Engineer: The target is a bacterial antitoxin, and its site is a largely helical surface with hydrophobic side chains flanked by charged ones. The binder is a 65-residue minibinder.

Target: MSTMVTVHFPKTVYQRLQQQAKVLKKPVDDIVVQTVQRGLPLWLDIIPPDFERDLAQLDKLSAAQLRKIAGHKLAGIKQRKLDELLQKNSDGTLTSKEAVRLDAIHLEANLLMLKKAKALALLKDKGHKPPPSKRRG

Starting binder: MSRRRRRRDEEQIALFQARYRRLLRRLRIVMDNADDDDDIDAIVALVQAILELIREYRRYRAGRQ

Backbone model:
């Protein structure tokens, strides 16, 4: 079951939506839905509610556990799919379904990166860093 | 009436997402090239900025109910 909402657009916004509908040969209602879906800030809204707590639990981990997390990677299949979808996004050939999937994999990759970054921060804080090629100064 | 409030709400949400995207991109660049303590310090700062942004966004959304 879908939700019905009445929306009022500024005239210039609606005229642009109509022009897009003509170019793409789609009903203007489809263009509105597609435009809203692509413009929604899905990344922040779909971050798991307990993500901050999950990151806080890293504080309890050993250096060995933190090194394992710092080296963790997306599954190879997901990384290849992400690369494929990013290329389609760049080429302008991404479908609406593929855009939803891209956003989901992108979120997973970003949350993993944040977790890895927190693990690196904690390793430094515990004194478990090799001396890098740091110098001077 | 409430149309103007919804429009400003959407603009603020878009600003939060733009900040999030920029911080994540910068974090990715630093993590890909991380080599020394200065890079690790940058990672720490970026993680804290991103976590603060997530918390700020969630407070914004909760107050807009």
């Amino acid at each position: 079951m879908s939700t019905m909402v009445t929306v009022h657009f500024p005239k210039t916004v609606y005229q642009r939506l109509q022009q897009q509908a003509k170019v793409l040969k789609k009903p203007v209602d489809d263009i509105v839905v597609q435009t809203v879906q692509r413009g929604l800030p899905l990344w922040l809204d779909i971050i798991p509610p307990d993500f901050e707590r999950d990151l806080a639990q890293l504080d309890k981990l050993s250096a060995a556990q933190l090194r394992k997390i710092a080296g963790h990677k997306l599954a190879g299949i997901k990384q290849r799919k992400l690369d494929e979808l990013l290329q389609k996004n760049s080429d302008g050939t991404l479908t609406s379904k593929e855009a939803v999937r891209l956003d989901a994999i992108h979120l997973e990759a970003n949350l993993l990166m944040l977790k890895k970054a927190k693990a690196l921060a904690l390793l430094k804080d515990k004194g478990h860093k090799p001396p890098p090629s740091k110098r001077r100064g | 009436m409430s149309r103007r409030r919804r429009r400003r709400d959407e603009e603020q949400i878009a600003l939060f997402q733009a900040r999030y995207r920029r911080l994540l991109r910068r974090l990715r660049i630093v993590m890909d090239n991380a080599d020394d303590d200065d890079d690790i310090d940058a990672i720490v700062a970026l993680v804290q900025a991103i976590l603060e942004l997530i918390r700020e966004y969630r407070r914004y959304r909760a107050g807009r109910q």

Analyst: The structures and all effects on binding described here are computed, not measured. Each mutant is made from the best design so far, the incumbent, and compared with it.

Engineer: What does F16V do, in the binder's first helix?

Analyst: It comes out level in the prediction and is not kept. Either side chain only grazes target L44. Binder Q17, Y20 and R21 lose some packing, at no evident cost.

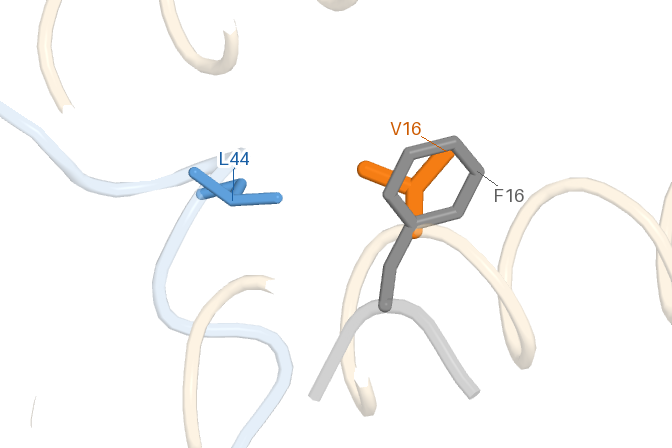
F16V beside target L44, with the old side chain gray, the new one orange and target residues blue. In every panel, a dashed line is a polar contact in that particular model; a bond that most other predictions lack is treated as absent in the text.

Engineer: And I54Y, in the second helix?

Analyst: That mutant comes out behind, so I54 stays. Tyrosine still rests against target I47 and also reaches E52, but binder R58 loses its hydrogen bond to the target's I47 backbone, and binder R21 leaves target W43. The larger ring may displace its neighbours.

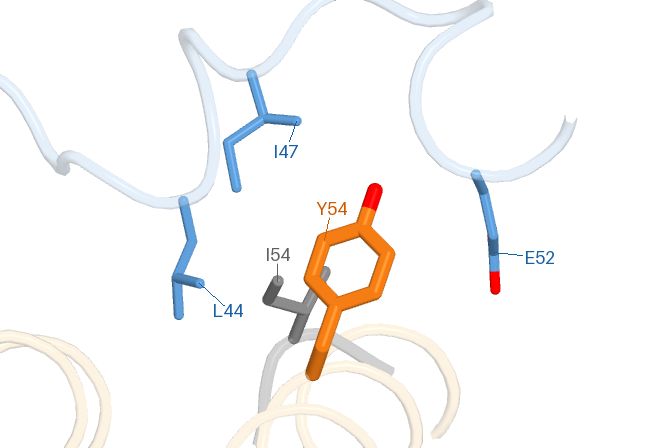
I54Y with target L44, I47 and E52.

Engineer: What about R3P, near the binder's N terminus?

Analyst: The prediction is about even, and the incumbent stands. Neither residue keeps contact with the target, and proline is often tolerated in a helix's first turn.

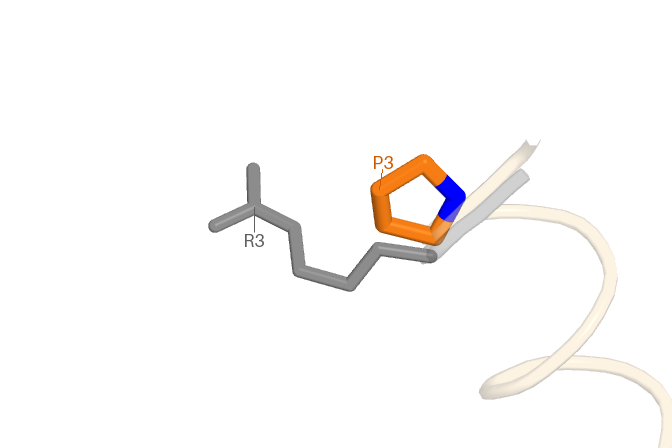
R3P, with the old binder laid onto the new pose and no target residue near enough to draw.

Engineer: How does R28V fare?

Analyst: It falls behind and is dropped. Arginine on the first helix lies against target M113, whereas the valine mutant cannot be placed reliably. Valine's short, branched side chain may suit this helical position poorly.

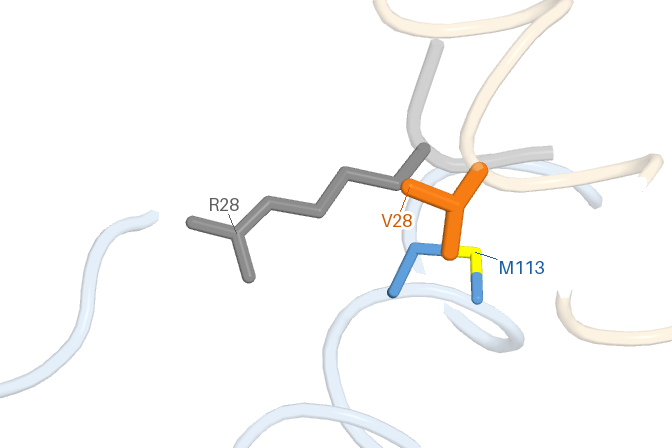
R28V with target M113.

Engineer: And D36A, in the loop between the binder's helices?

Analyst: It comes out level, so D36 remains. Neither aspartate nor alanine engages the target consistently.

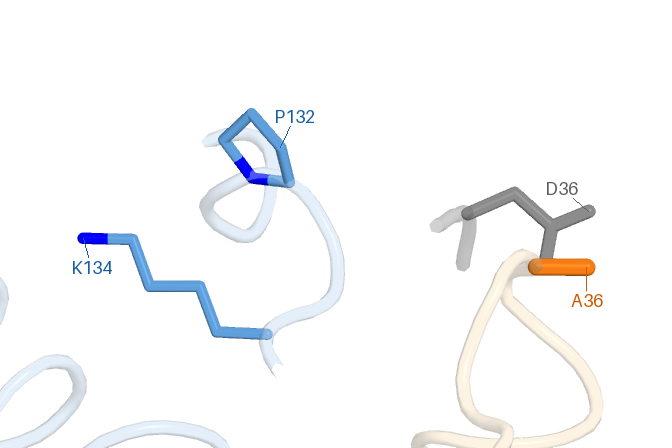
D36A with target P132 and K134.

Engineer: What happens with L27Y?

Analyst: The prediction puts it far behind, and leucine stays. L27, on the first helix, sits against target M113 and A117; with tyrosine, no dependable pose emerges. The space there is probably too tight for the ring.

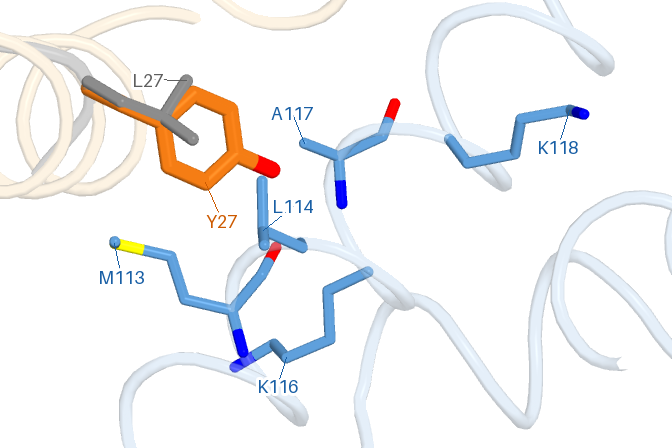
L27Y laid onto the earlier design's pose, with target M113, L114 and A117.

Engineer: What does Q17E do?

Analyst: It comes out ahead and becomes the incumbent. Glutamine on the first helix packs against target W43 and L44. Glutamate keeps that packing, reaches target L42 and hydrogen-bonds to the backbone of W43 and L44, while binder L24 also gains W43. A target helix begins here, so exposed backbone NH groups plausibly welcome a carboxylate.

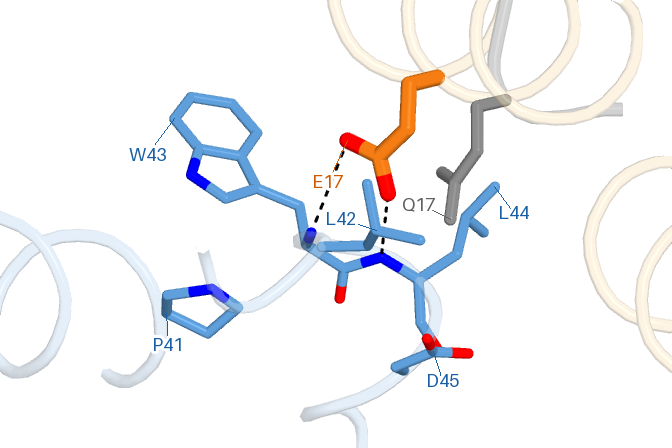
Q17E with target L42, W43 and L44.

Engineer: And R28Q?

Analyst: This mutant moves ahead in the prediction, making Q17E+R28Q the incumbent. Both residues lie against target M113, so the contacts don't explain the gain. Unlike valine, glutamine sheds the charge while remaining long and comfortable in a helix, which may matter.

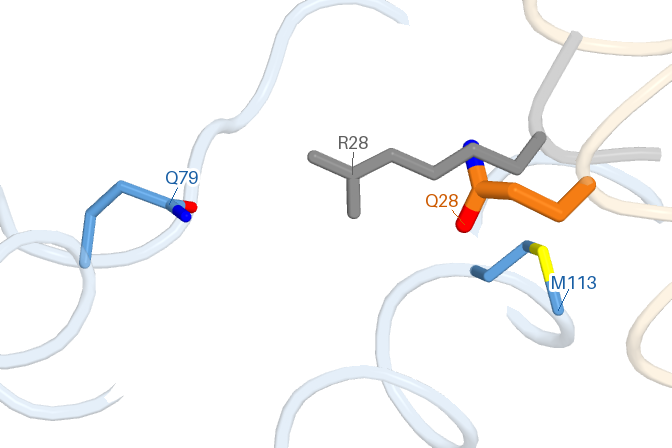
R28Q with target Q79 and M113.

Engineer: How about L27K?

Analyst: It lands far behind and is discarded. The incumbent's leucine nestles among target M113, L114 and A117, while the lysine mutant's placement is uncertain. Burying a charge there is probably costly. Together with tyrosine, this suggests a need for a compact, nonpolar side chain.

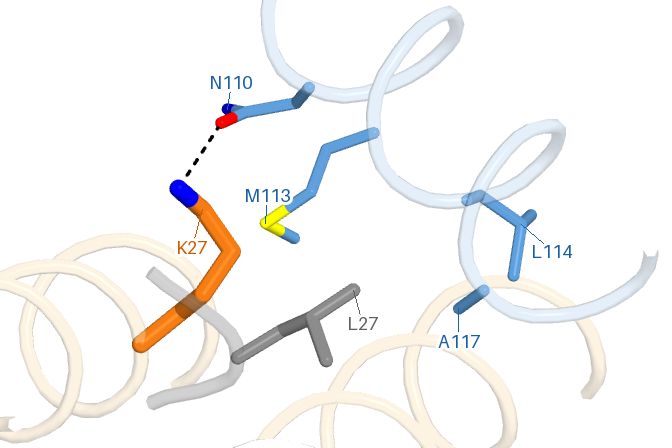
L27K with target N110, M113, L114 and A117.

Engineer: What about I40L, early in the second helix?

Analyst: It roughly ties, so I40 stays. Leucine keeps the contact with target K124 and adds P130, without a predicted benefit.

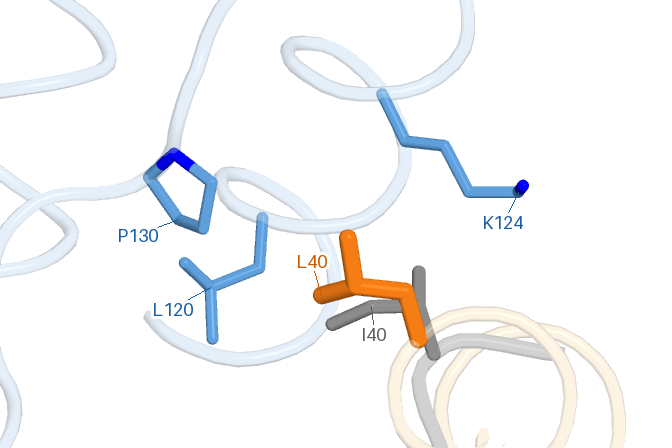
I40L with target L120, K124 and P130.

Engineer: What comes of E17V?

Analyst: It comes out far behind, and glutamate is retained. Valine touches target W43, but its side chain cannot hydrogen-bond to the W43 and L44 backbone. The losses spread: binder I13 leaves target L42, binder L24 leaves W43, and binder R58 loses its bond to the target's P48 backbone.

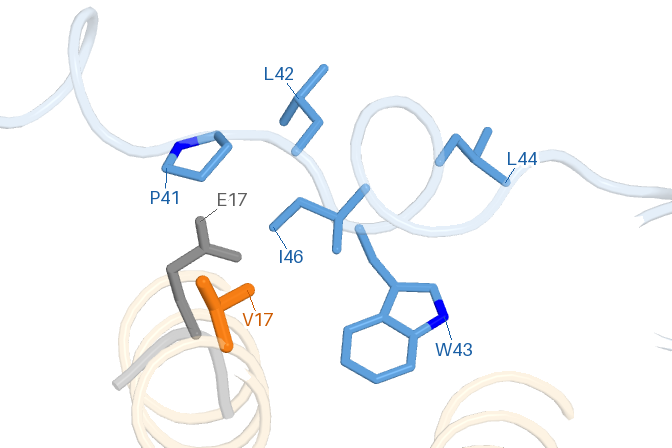
E17V with target L42, W43 and L44.

Engineer: And E17R?

Analyst: Arginine also trails far behind and is dropped. It merely brushes target L40, P41 and L42, and the backbone bonds disappear. Binder Y20 loses target I47, and binder R21 loses target W43. A positive charge probably suits the start of this helix poorly, consistent with glutamate leading glutamine, valine and arginine.

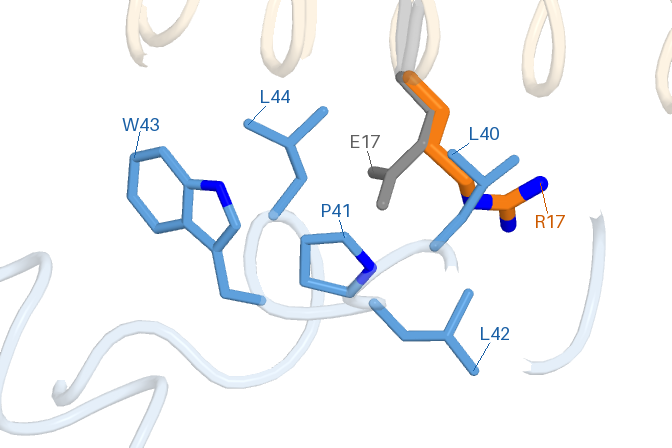
E17R with target L40, P41, L42, W43 and L44.

Engineer: What does A34P do in the binder's loop?

Analyst: The prediction hardly moves, and the incumbent stands. Neither residue has a lasting contact with the target.

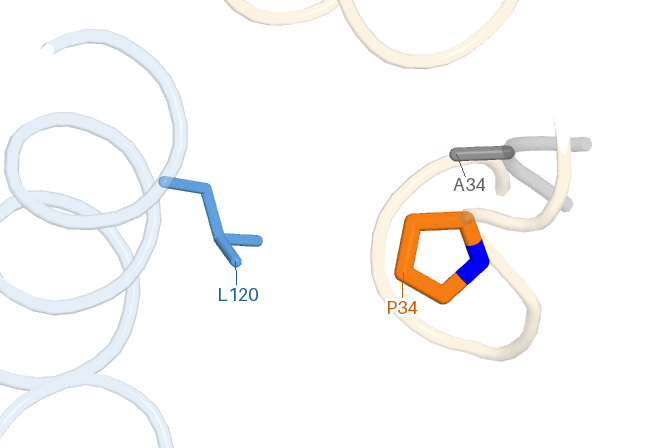
A34P with target L120.

Engineer: How does R22W fare?

Analyst: It comes out even and is not adopted. This first-helix position holds no stable target contact with either side chain. Binder I13 slips off target L42, apparently harmlessly.

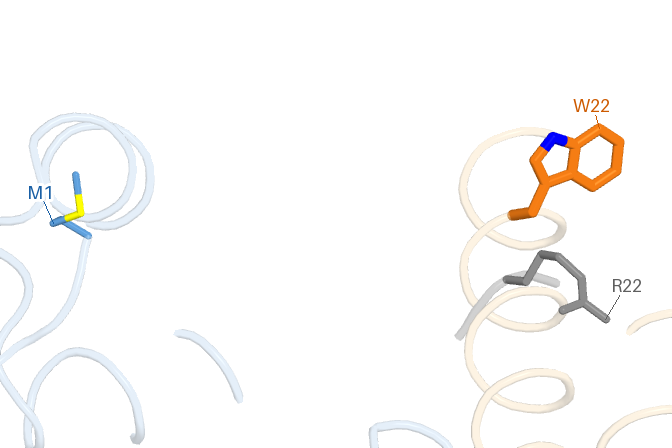
R22W with target M1.

Engineer: And L24F, on the same helix?

Analyst: That one comes out behind, so leucine stays. L24 bridges target W43 and the patch formed by N110, M113 and L114. Phenylalanine keeps the patch but loses W43, and binder E17 loses its backbone bonds. The ring may push the helix out of position for those bonds.

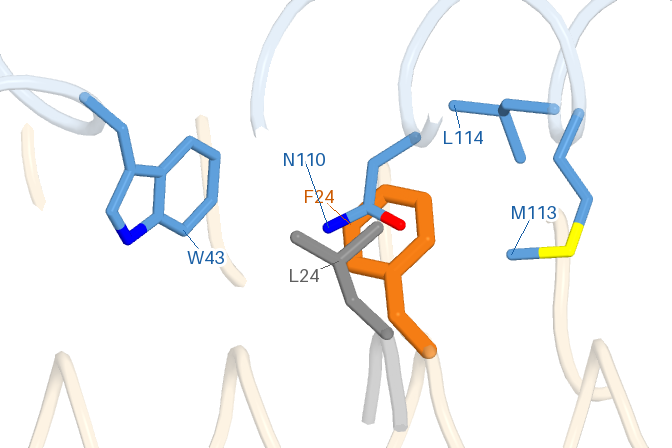
L24F with target W43, N110, M113 and L114.

Engineer: What about V44A, in the second helix?

Analyst: The prediction places it ahead, and it joins the incumbent. Valine presses against target A121, which alanine only skims, and binder D37 now meets target K124. A smaller side chain may let this end of the helix settle closer.

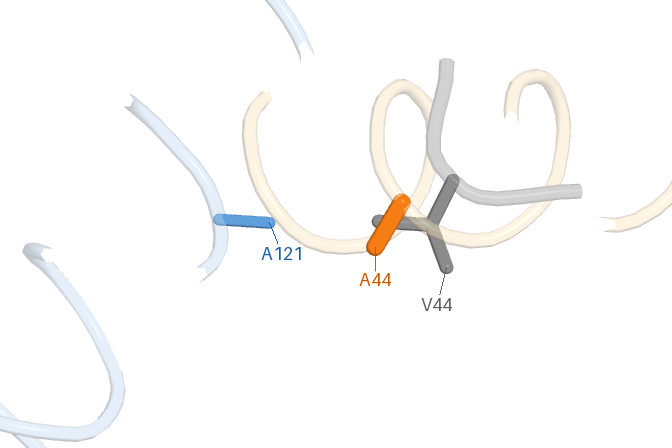
V44A with target A121.

Engineer: What happens with I29R?

Analyst: It draws level and is left out. Although next to binder Q28 on the first helix, neither residue stays in touch with the target.

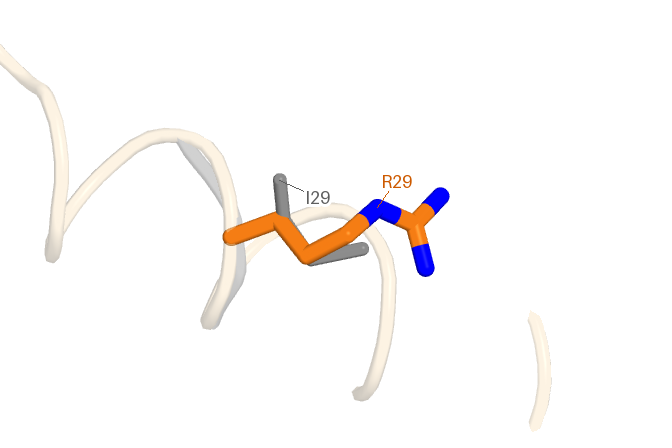
I29R, with the old binder laid onto the new pose and no target residue near enough to draw.

Engineer: And A34P on this incumbent?

Analyst: Again it comes out level, so alanine stays. The loop residue still makes no persistent target contact. A salt bridge appears between binder E10 and target R38, with no predicted advantage.

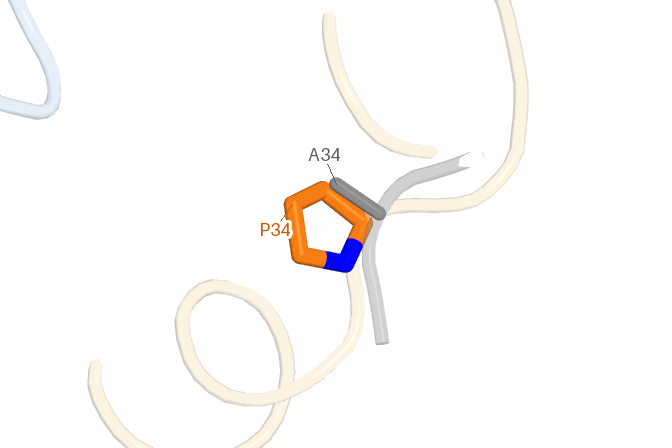
A34P, with no target residue close enough to show.

Engineer: How does I13S do?

Analyst: It is about even in the prediction, and I13 remains. Isoleucine on the first helix leans on target L42, which serine scarcely reaches, and binder E10 pairs with target R38. Either that packing matters little or the salt bridge offsets its loss.

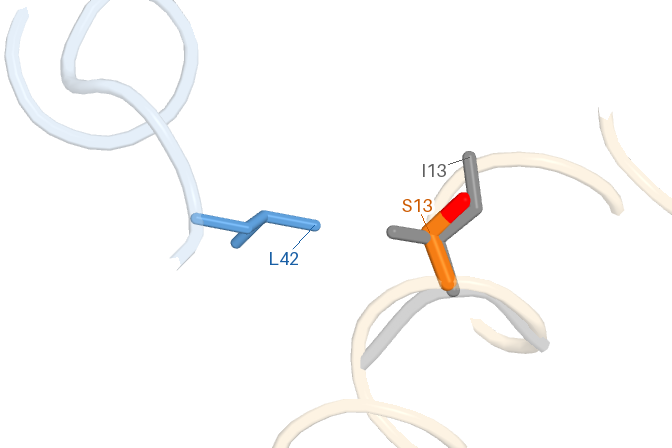
I13S with target L42, the old binder laid onto the new pose.

Engineer: Which design is best overall?

Analyst: Q17E+R28Q+V44A, which comes out far ahead of the start and has a confidently predicted interface.

Its sequence: MSRRRRRRDEEQIALFEARYRRLLRRLQIVMDNADDDDDIDAIAALVQAILELIREYRRYRAGRQ

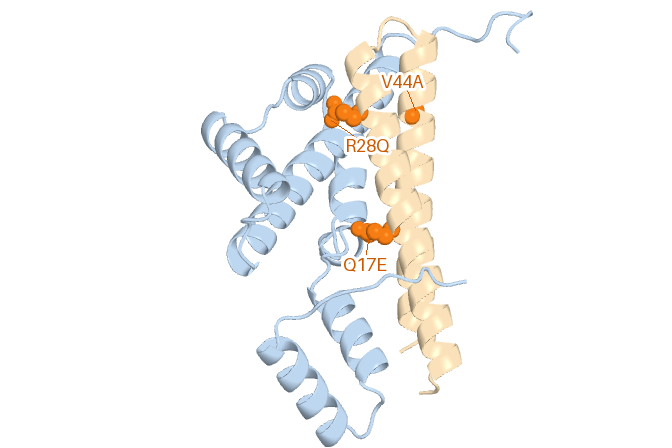
The final complex, with the target pale blue, the binder pale orange and the side chains of Q17E+R28Q+V44A as orange spheres.

Engineer: So what does this target want from a binder?

Analyst: The predictions favor glutamate at binder position 17, bonding to the backbone of target W43 and L44, and leucines at 24 and 27 against the hydrophobic surface around target M113. They prefer glutamine to arginine or valine at 28, and a small alanine at 44, opposite target A121. Isoleucine at 54 suits target I47 better than tyrosine does.

Other modelled contacts are untested by mutation: binder Y20 and Y57 cover target L44, while binder D41, R55 and R61 form salt bridges with target K124, E52 and D45, respectively. The mutations tried in the loop and at the interface's edges make little difference. What the predictions disfavor is an aromatic ring at binder 24, 27 or 54, lysine at 27, and any replacement at 17 that gives up the backbone hydrogen bonds.